# Nanobody design against the exodeoxyribonuclease 7 small subunit

A glutamate stands out from one helix of this site, touching both the CDR1 and CDR2 loops of the starting nanobody. The target is the exodeoxyribonuclease 7 small subunit from Succinivibrionaceae. All structures and binding outcomes here are computed, and none comes from an assay.

Target sequence: MSDNKMHSLEERFAQLQEIISKLEQGNLSLDESIEAYTAGMKLAASCRSTLDEMQAKVQAAREQAQVVTATNAPSGTNQ

Starting nanobody: QVQLQESGGGLVQPGGSLRLSCAASGTISRRFSRGWYRQAPGKERELVASIMIFDITEYAESVEGRFTISRDNVKNTLYLQMNSLKPEDTAMYYCRDEFRDSWGQGTQVTVSS

Folding the sequences together gives this model.
């Protein structure tokens, strides 16, 4: 469900932060730096795709809630 | 030169598990990317999972949570643990060394009742 998507996003973010840290340490060879940069780009793209999906789901839920609220009397009509 | 040999494929029922192995021979760096790809009949070969530098992993959305890629740098062997298999996982599975763009010959996985 959505909790699994959020948990997976957090894991990918942590992996991205680790790659950035290792690149900043300056201990990588040229080939290793290229590989790390490539891995980081892939992770960043994956994270952005997941965030876009979540934003779309949140917007759809807001629109559905507004439709439901607009079509139903407030629950306080029967207090 | 790197030579790759896959094994561990077979016929399994839906919900079952398989573990694929890819033995590598020759000079190989344990720090560079390696991965599993699959190709079903009539479809393009697609990435299933890769393991990159620092053991950073990447999975196709369709297999995330069900498959686990790993490697044993002492044995120069790449693994794919496949759990909760589905009929749509049926394909020829290939091991790839991303750095040298080398492929194995493949191992068949068939998920059918």
């Amino acid at each position: 469900m959505s909790d699994n998507k959020m948990h997976s996003l957090e894991e990918r973010f942590a992996q991205l932060q680790e790659i950035i840290s290792k690149l900043e340490q300056g201990n990588l060879s040229l080939d290793e730096s290229i590989e790390a940069y490539t891995a980081g780009m892939k992770l960043a793209a994956s994270c952005r795709s997941t965030l876009d999906e979540m934003q779309a789901k949140v917007q759809a839920a807001r629109e559905q809630a507004q439709v439901v609220t607009a079509t139903n009397a407030p629950s306080g009509t029967n207090q | 030169q790197v030579q790759l040999q896959e094994s561990g494929g077979g016929l399994v029922q839906p919900g079952g598990s398989l573990r694929l192995s890819c033995a590598a021979s020759g000079t190989i760096s344990r720090r560079f990317s390696r991965g599993w790809y699959r190709q079903a009949p009539g479809k393009e070969r697609e990435l299933v999972a890769s393991i990159m530098i620092f053991d950073i992993t990447e999975y196709a959305e369709s297999v995330e949570g069900r498959f686990t890629i790993s490697r044993d740098n002492v044995k120069n062997t790449l693994y794919l643990q496949m759990n909760s298999l589905k009929p749509e996982d049926t394909a020829m599975y290939y091991c790839r060394d991303e750095f040298r763009d080398s492929w194995g010959q493949g191992t068949q996985v068939t998920v059918s009742s």

That glutamate, the target's Glu35, lies beside Asp31 and Glu32 in an acidic patch facing the binder's CDR1. CDR2 covers a more hydrophobic stretch that includes the target's Ile19, Ala36, Ala39 and Leu43. Numbering is sequential along each chain, with no antibody scheme. Each step makes substitutions in the best binder so far, called the template.

Step 1. In CDR2, methionine 52 goes to asparagine and phenylalanine 54 to glutamine. The methionine rests on the target's Ala39, and the phenylalanine on its Lys22 and Leu28. The predicted effect on binding is detrimental, so the template stays. No reliable pose emerges; polar amides probably cover this surface poorly.

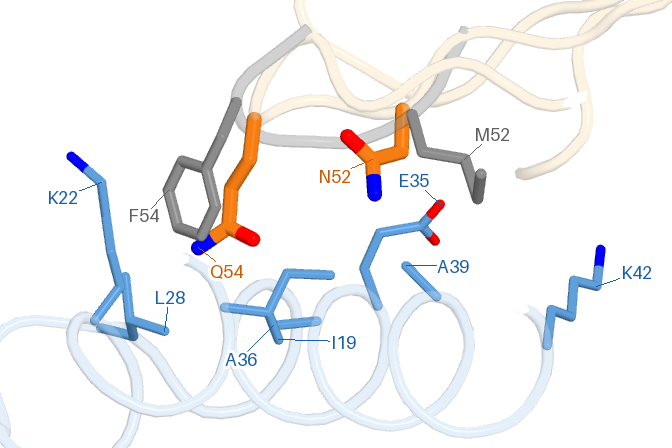
Methionine 52 to asparagine and phenylalanine 54 to glutamine, laid onto the earlier pose near target Lys22, Leu28 and Ala39, with old side chains gray, new ones orange and target residues blue. The close-ups each come from a single predicted structure, whose polar contacts are dashed; the text follows the consensus of the predictions, so the two can differ.

Step 2. Serine 29 goes to tyrosine, serine 33 to threonine and phenylalanine 54 to tyrosine. Ser29 has no steady contact, Ser33 hydrogen-bonds to the target's Glu35, and Phe54 meets its Lys22 and Leu28. This variant is expected to bind more strongly and becomes the template. Tyr29 finds no steady partner, Thr33 keeps the hydrogen bonds, and Tyr54 lies against the target's Ile19 and Lys22, while the binder's Ile53 loses touch with Glu32. A ring with a polar tip may suit that partly charged edge, though no substitution is isolated.

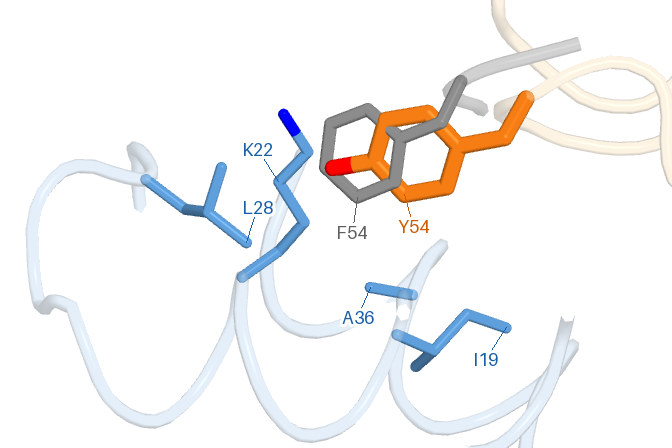
Phenylalanine 54 to tyrosine, with target Ile19, Lys22 and Leu28.

Step 3. Arginine 30 goes to lysine, threonine 57 to glutamate and, in CDR3, phenylalanine 99 to arginine. Only Phe99 has a steady contact, with the target's Asp31. Together these substitutions are predicted to disfavor binding and are dropped. The pose is uncertain, and the contacts do not explain the loss.

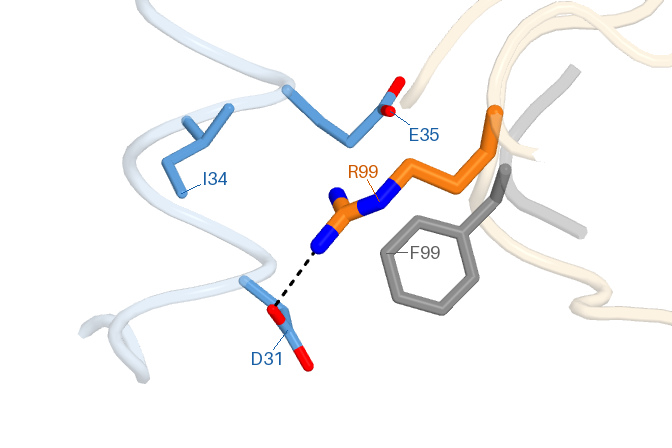
Phenylalanine 99 to arginine, with target Asp31, Ile34 and Glu35.

Step 4. Phenylalanine 32 goes to alanine, isoleucine 53 to lysine and glutamate 58 to tyrosine. On the target, Phe32 covers the acidic patch, Ile53 touches Glu35 and Ala36, and Glu58 forms a salt bridge with Lys42. Next to the template, the variant is modelled to bind far worse. It cannot be placed reliably, but burying a lysine charge against the helix is one plausible cost.

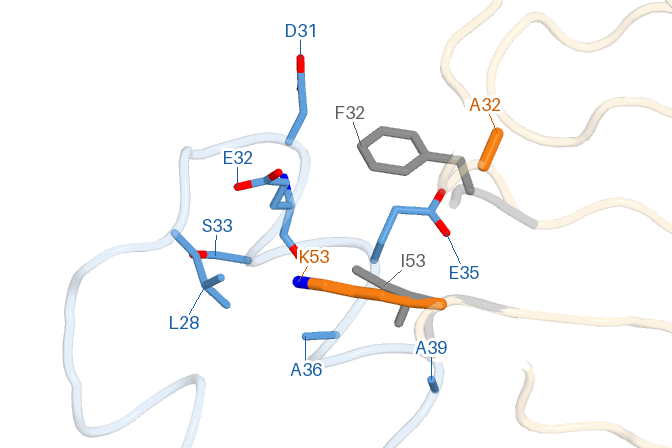
Isoleucine 53 to lysine and phenylalanine 32 to alanine, laid onto the earlier pose near target Glu32, Glu35 and Ala36.

Step 5. Methionine 52 goes to tryptophan and tyrosine 54 to glutamate. Met52 lies on the target's Ala39 and Lys42, and Tyr54 on its Ile19 and Lys22. The predicted call is sharply reduced binding. With no dependable pose, the cause is conjecture: tryptophan may crowd the helix, and glutamate gives up the ring's packing.

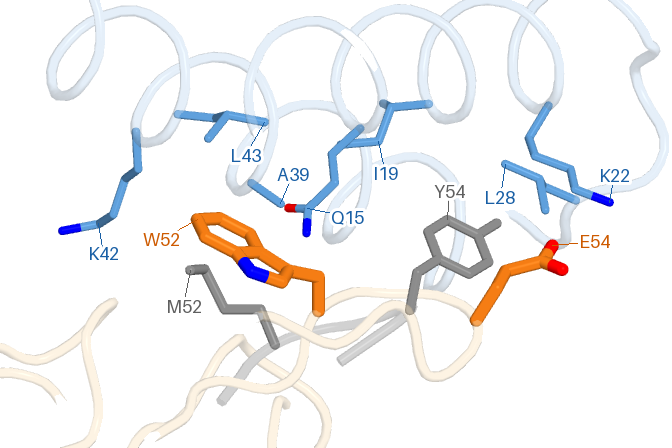
Tyrosine 54 to glutamate and methionine 52 to tryptophan, with target Ile19, Lys22, Ala39 and Lys42.

Step 6. Isoleucine 56 goes to valine and phenylalanine 99 to leucine. Ile56 nestles against the target's Gln15, Ile19 and Leu43, and Phe99 against its Asp31. Predicted binding worsens, and the template stands. The new contacts are unresolved, though valine may be too short to fill the isoleucine's place.

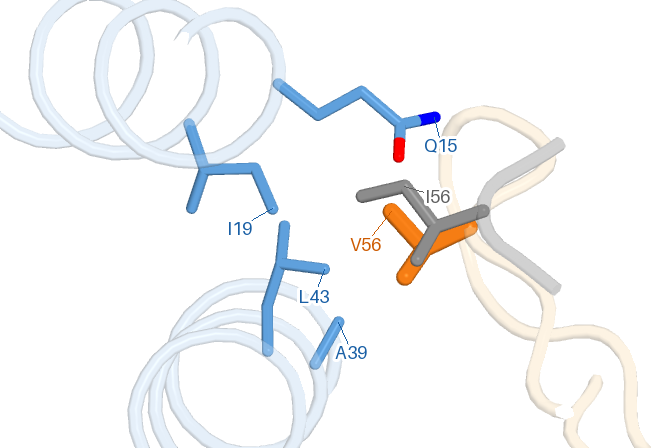
Isoleucine 56 to valine, with target Gln15, Ile19 and Leu43.

Step 7. Phenylalanine 32 goes to valine and isoleucine 56 to glutamate. The ring touches the target's acidic patch, and the isoleucine its Gln15, Ile19 and Leu43. The computed effect on binding is strongly detrimental. No clear pose results; a carboxylate would likely sit badly between those hydrophobic side chains.

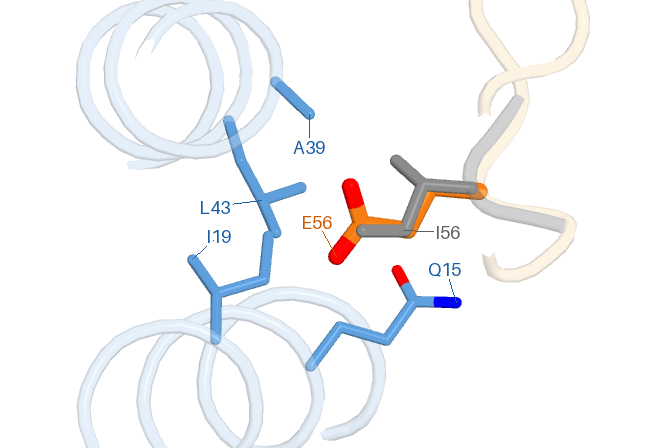
Isoleucine 56 to glutamate, laid onto the earlier pose near target Gln15, Ile19 and Leu43.

Step 8. Arginine 31 goes to valine and tyrosine 54 to leucine. Arg31 only grazes the target's Glu32, while Tyr54 leans on its Ile19 and Lys22. The variant is expected to bind much more weakly than the template. Its placement is unclear, but leucine may be a poor stand-in for a broad, flat ring.

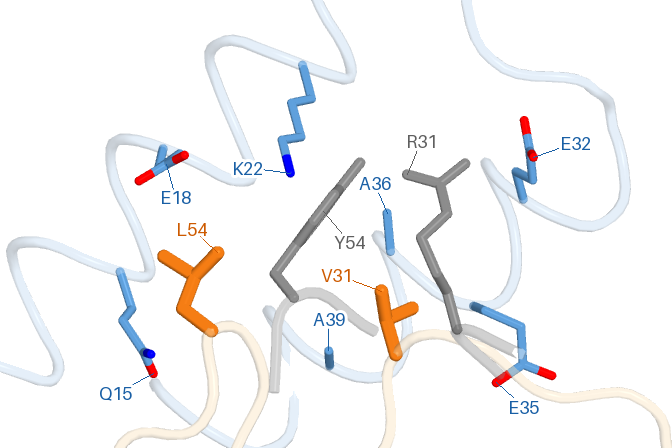
Tyrosine 54 to leucine and arginine 31 to valine, with target Lys22, Glu32 and Glu35.

Step 9. Phenylalanine 32 goes to isoleucine and phenylalanine 99 to tyrosine. Both rings touch the target's Asp31, and Phe32 also reaches its Glu32 and Glu35. The pair is predicted to disfavor binding and is set aside. No trustworthy pose shows why these modest changes hurt.

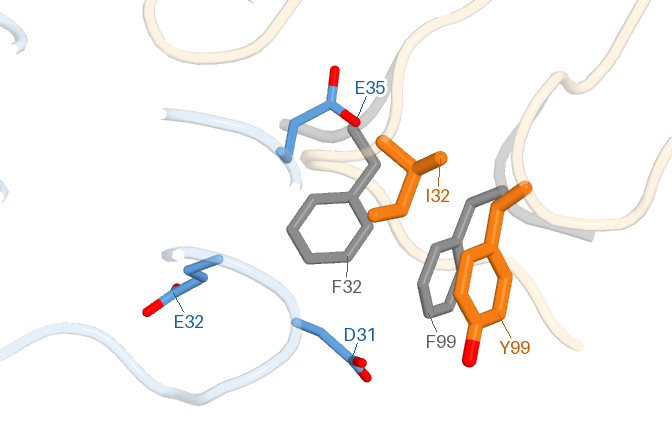
Phenylalanine 32 to isoleucine and phenylalanine 99 to tyrosine, with target Asp31, Glu32 and Glu35.

Step 10. Threonine 33 goes back to serine and isoleucine 53 to valine. Thr33 hydrogen-bonds to the target's Glu35, and Ile53 presses on its Glu35 and Ala36. Against the template, predicted binding is far worse, with no settled pose. Serine makes the same hydrogen bonds in the starting design, so lost packing at 53 is a reasonable, unproven suspect.

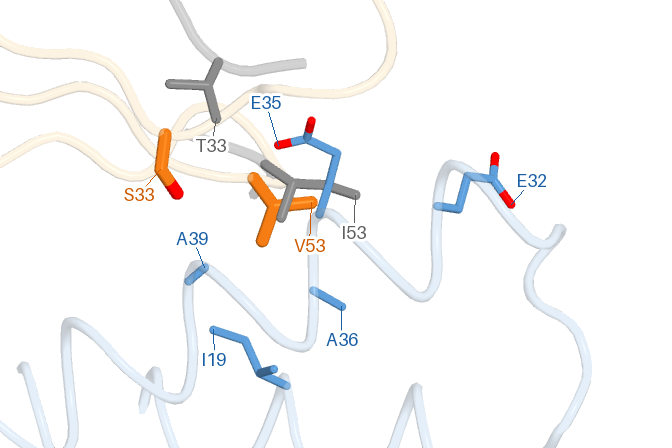
Isoleucine 53 to valine and threonine 33 to serine, with target Glu35 and Ala36.

Step 11. Phenylalanine 32 goes to glutamate and glutamate 58 to proline. Phe32 faces the target's acidic patch, and Glu58 pairs with its Lys42. The prediction is a steep drop in binding. The pose is doubtful; Glu32 of the binder would face like charges, and proline may distort CDR2.

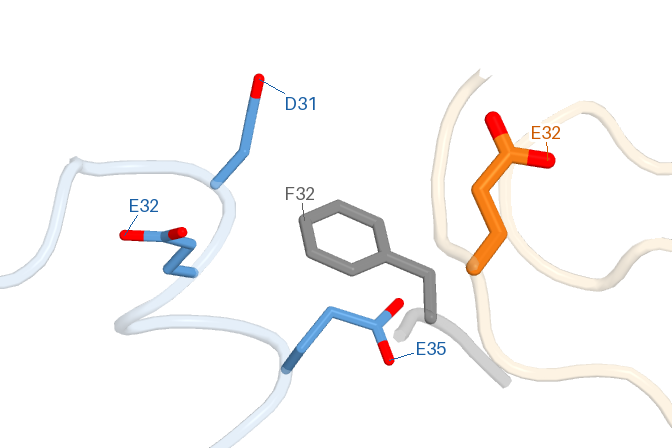
Phenylalanine 32 to glutamate, laid onto the earlier pose near target Asp31, Glu32 and Glu35.

Step 12. Phenylalanine 32 goes to alanine and isoleucine 53 to methionine. Both touch the target's Glu35, with Phe32 also on its Asp31 and Glu32, and Ile53 on its Ala36. Modelled binding worsens greatly, leaving the template unchanged. The contacts cannot be read, but flexible methionine may not reproduce isoleucine's branched shape.

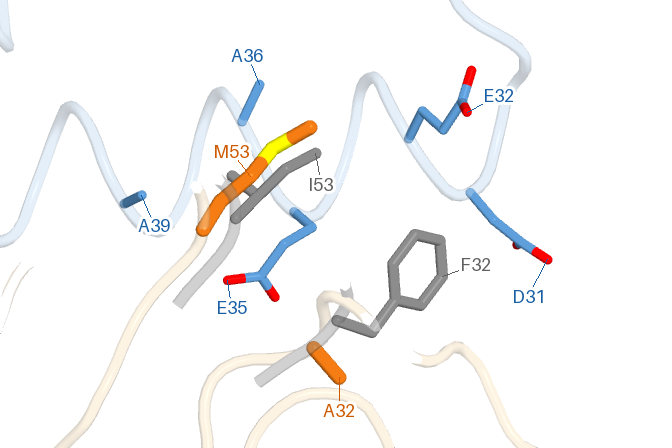
Isoleucine 53 to methionine and phenylalanine 32 to alanine, with target Glu32, Glu35 and Ala36.

Step 13. Arginine 31 goes to lysine, phenylalanine 32 to aspartate and threonine 33 to proline. Arg31 brushes the target's Glu32, Phe32 covers the acidic patch, and Thr33 hydrogen-bonds to Glu35. The predicted effect on binding is severely detrimental. No firm pose is found, but aspartate likely repels the patch, and proline has neither a hydroxyl nor a backbone NH to donate.

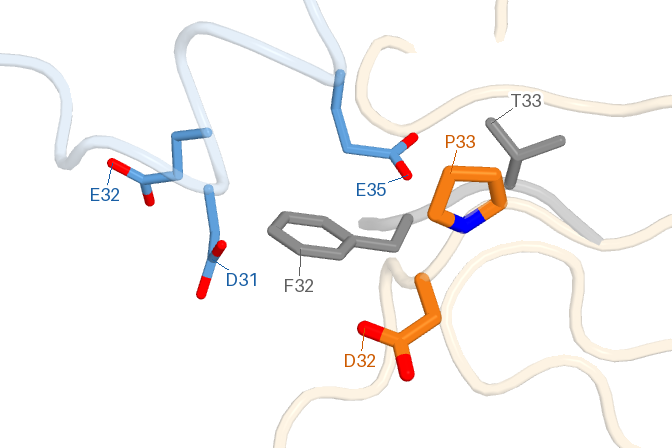
Phenylalanine 32 to aspartate and threonine 33 to proline, laid onto the earlier pose near target Asp31, Glu32 and Glu35.

Step 14. Glutamate 58 goes to phenylalanine and phenylalanine 99 to arginine. Glu58 is salt-bridged to the target's Lys42, and Phe99 rests on its Asp31. The variant is expected to bind more strongly and becomes the template. On the target, Phe58 now lies against Arg12, Lys42 and Leu43, while Arg99 forms salt bridges with Asp31 and Glu35 and touches Ile34. The binder's Met52 gains contact with Thr38, and its Arg31 and Ile53 pack against the target's Glu32, which Phe32 leaves. Ring packing and charge pairing both plausibly help, though Arg99 also appears in the unsuccessful step 3, so its partners matter.

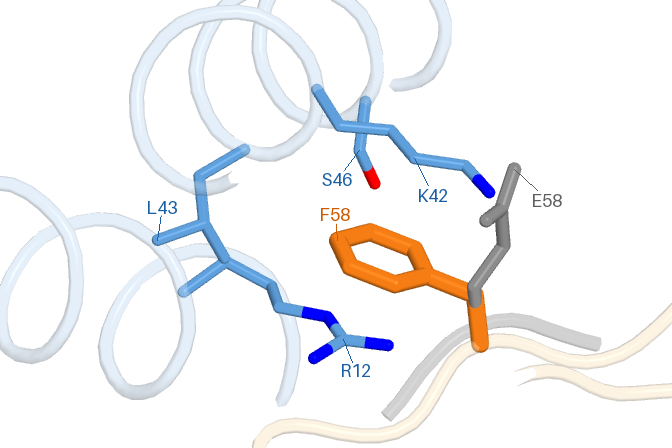
Glutamate 58 to phenylalanine, with target Arg12, Lys42 and Leu43.

Step 15. Arginine 31 goes to glycine and phenylalanine 32 to alanine. Arg31 now has a salt bridge to the target's Glu32, and Phe32 touches its Asp31 and Glu35. These CDR1 substitutions are predicted to favor binding, and both are carried forward. The small residues only skim Glu35, but the binder's Tyr29 now packs against Asp31 and Glu35 and hydrogen-bonds to the latter. Less bulk and a more flexible backbone may let the tyrosine reach the patch. Ala32 also features in steps 4 and 12, suggesting that those losses stem from the accompanying substitutions or the older template.

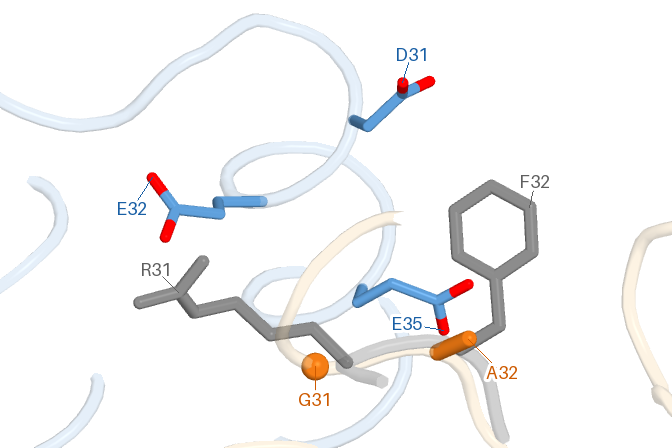
Arginine 31 to glycine and phenylalanine 32 to alanine, with target Asp31, Glu32 and Glu35.

Step 16. Tyrosine 54 goes to proline and phenylalanine 58 to serine. Tyr54 covers the target's Ile19 and Lys22, and Phe58 its Arg12, Lys42 and Leu43. Next to the template, the variant is predicted to bind far worse. It has no convincing pose, probably because CDR2 loses both aromatic contacts.

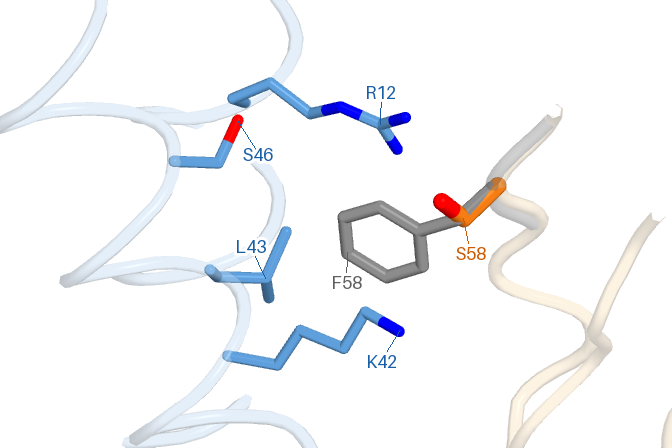
Phenylalanine 58 to serine, laid onto the earlier pose near target Arg12, Lys42 and Leu43.

Step 17. Tyrosine 29 goes to phenylalanine, phenylalanine 58 to valine and arginine 99 to lysine. On the target, Tyr29 hydrogen-bonds to Glu35, Phe58 meets Arg12, Lys42 and Leu43, and Arg99 bridges Asp31 and Glu35. The predicted call is greatly reduced binding, and the pose is unresolved. Losing the hydroxyl, the ring at 58 or arginine's forked charge could each contribute.

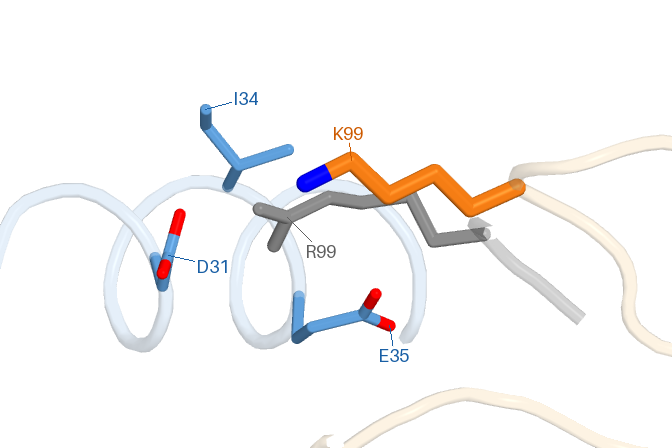
Arginine 99 to lysine, with target Asp31, Ile34 and Glu35.

The best design is that of step 15, which also carries the substitutions of steps 2 and 14. It is predicted to bind far better than the start, with a confidently modelled interface.

Final nanobody: QVQLQESGGGLVQPGGSLRLSCAASGTIYRGATRGWYRQAPGKERELVASIMIYDITFYAESVEGRFTISRDNVKNTLYLQMNSLKPEDTAMYYCRDERRDSWGQGTQVTVSS

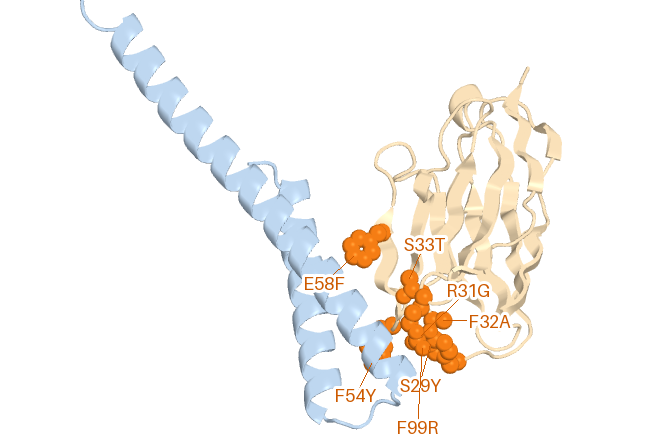
The whole final complex, with the target pale blue, the binder pale orange and side chains that differ from the start as orange spheres.

At the target's acidic patch, the predictions favor hydrogen-bond donors and positive charge: the binder's Tyr29 and Thr33 bond to Glu35, and Arg99 pairs with both Asp31 and Glu35. In that setting, small residues suit binder positions 31 and 32.

Across the rest of the site they favor close packing by CDR2, with Met52 over the target's Ala39, Ile53 on Ala36, and Ile56 between Ile19 and Leu43. Aromatic rings at 54 and 58 suit the edges, where the target's lysines adjoin hydrophobic residues, and the Thr57 backbone adds a hydrogen bond to its Arg12. Although every step combines substitutions, the predictions argue against acids at binder position 32, prolines at the contact positions, and shortening or charging the hydrophobic residues of CDR2.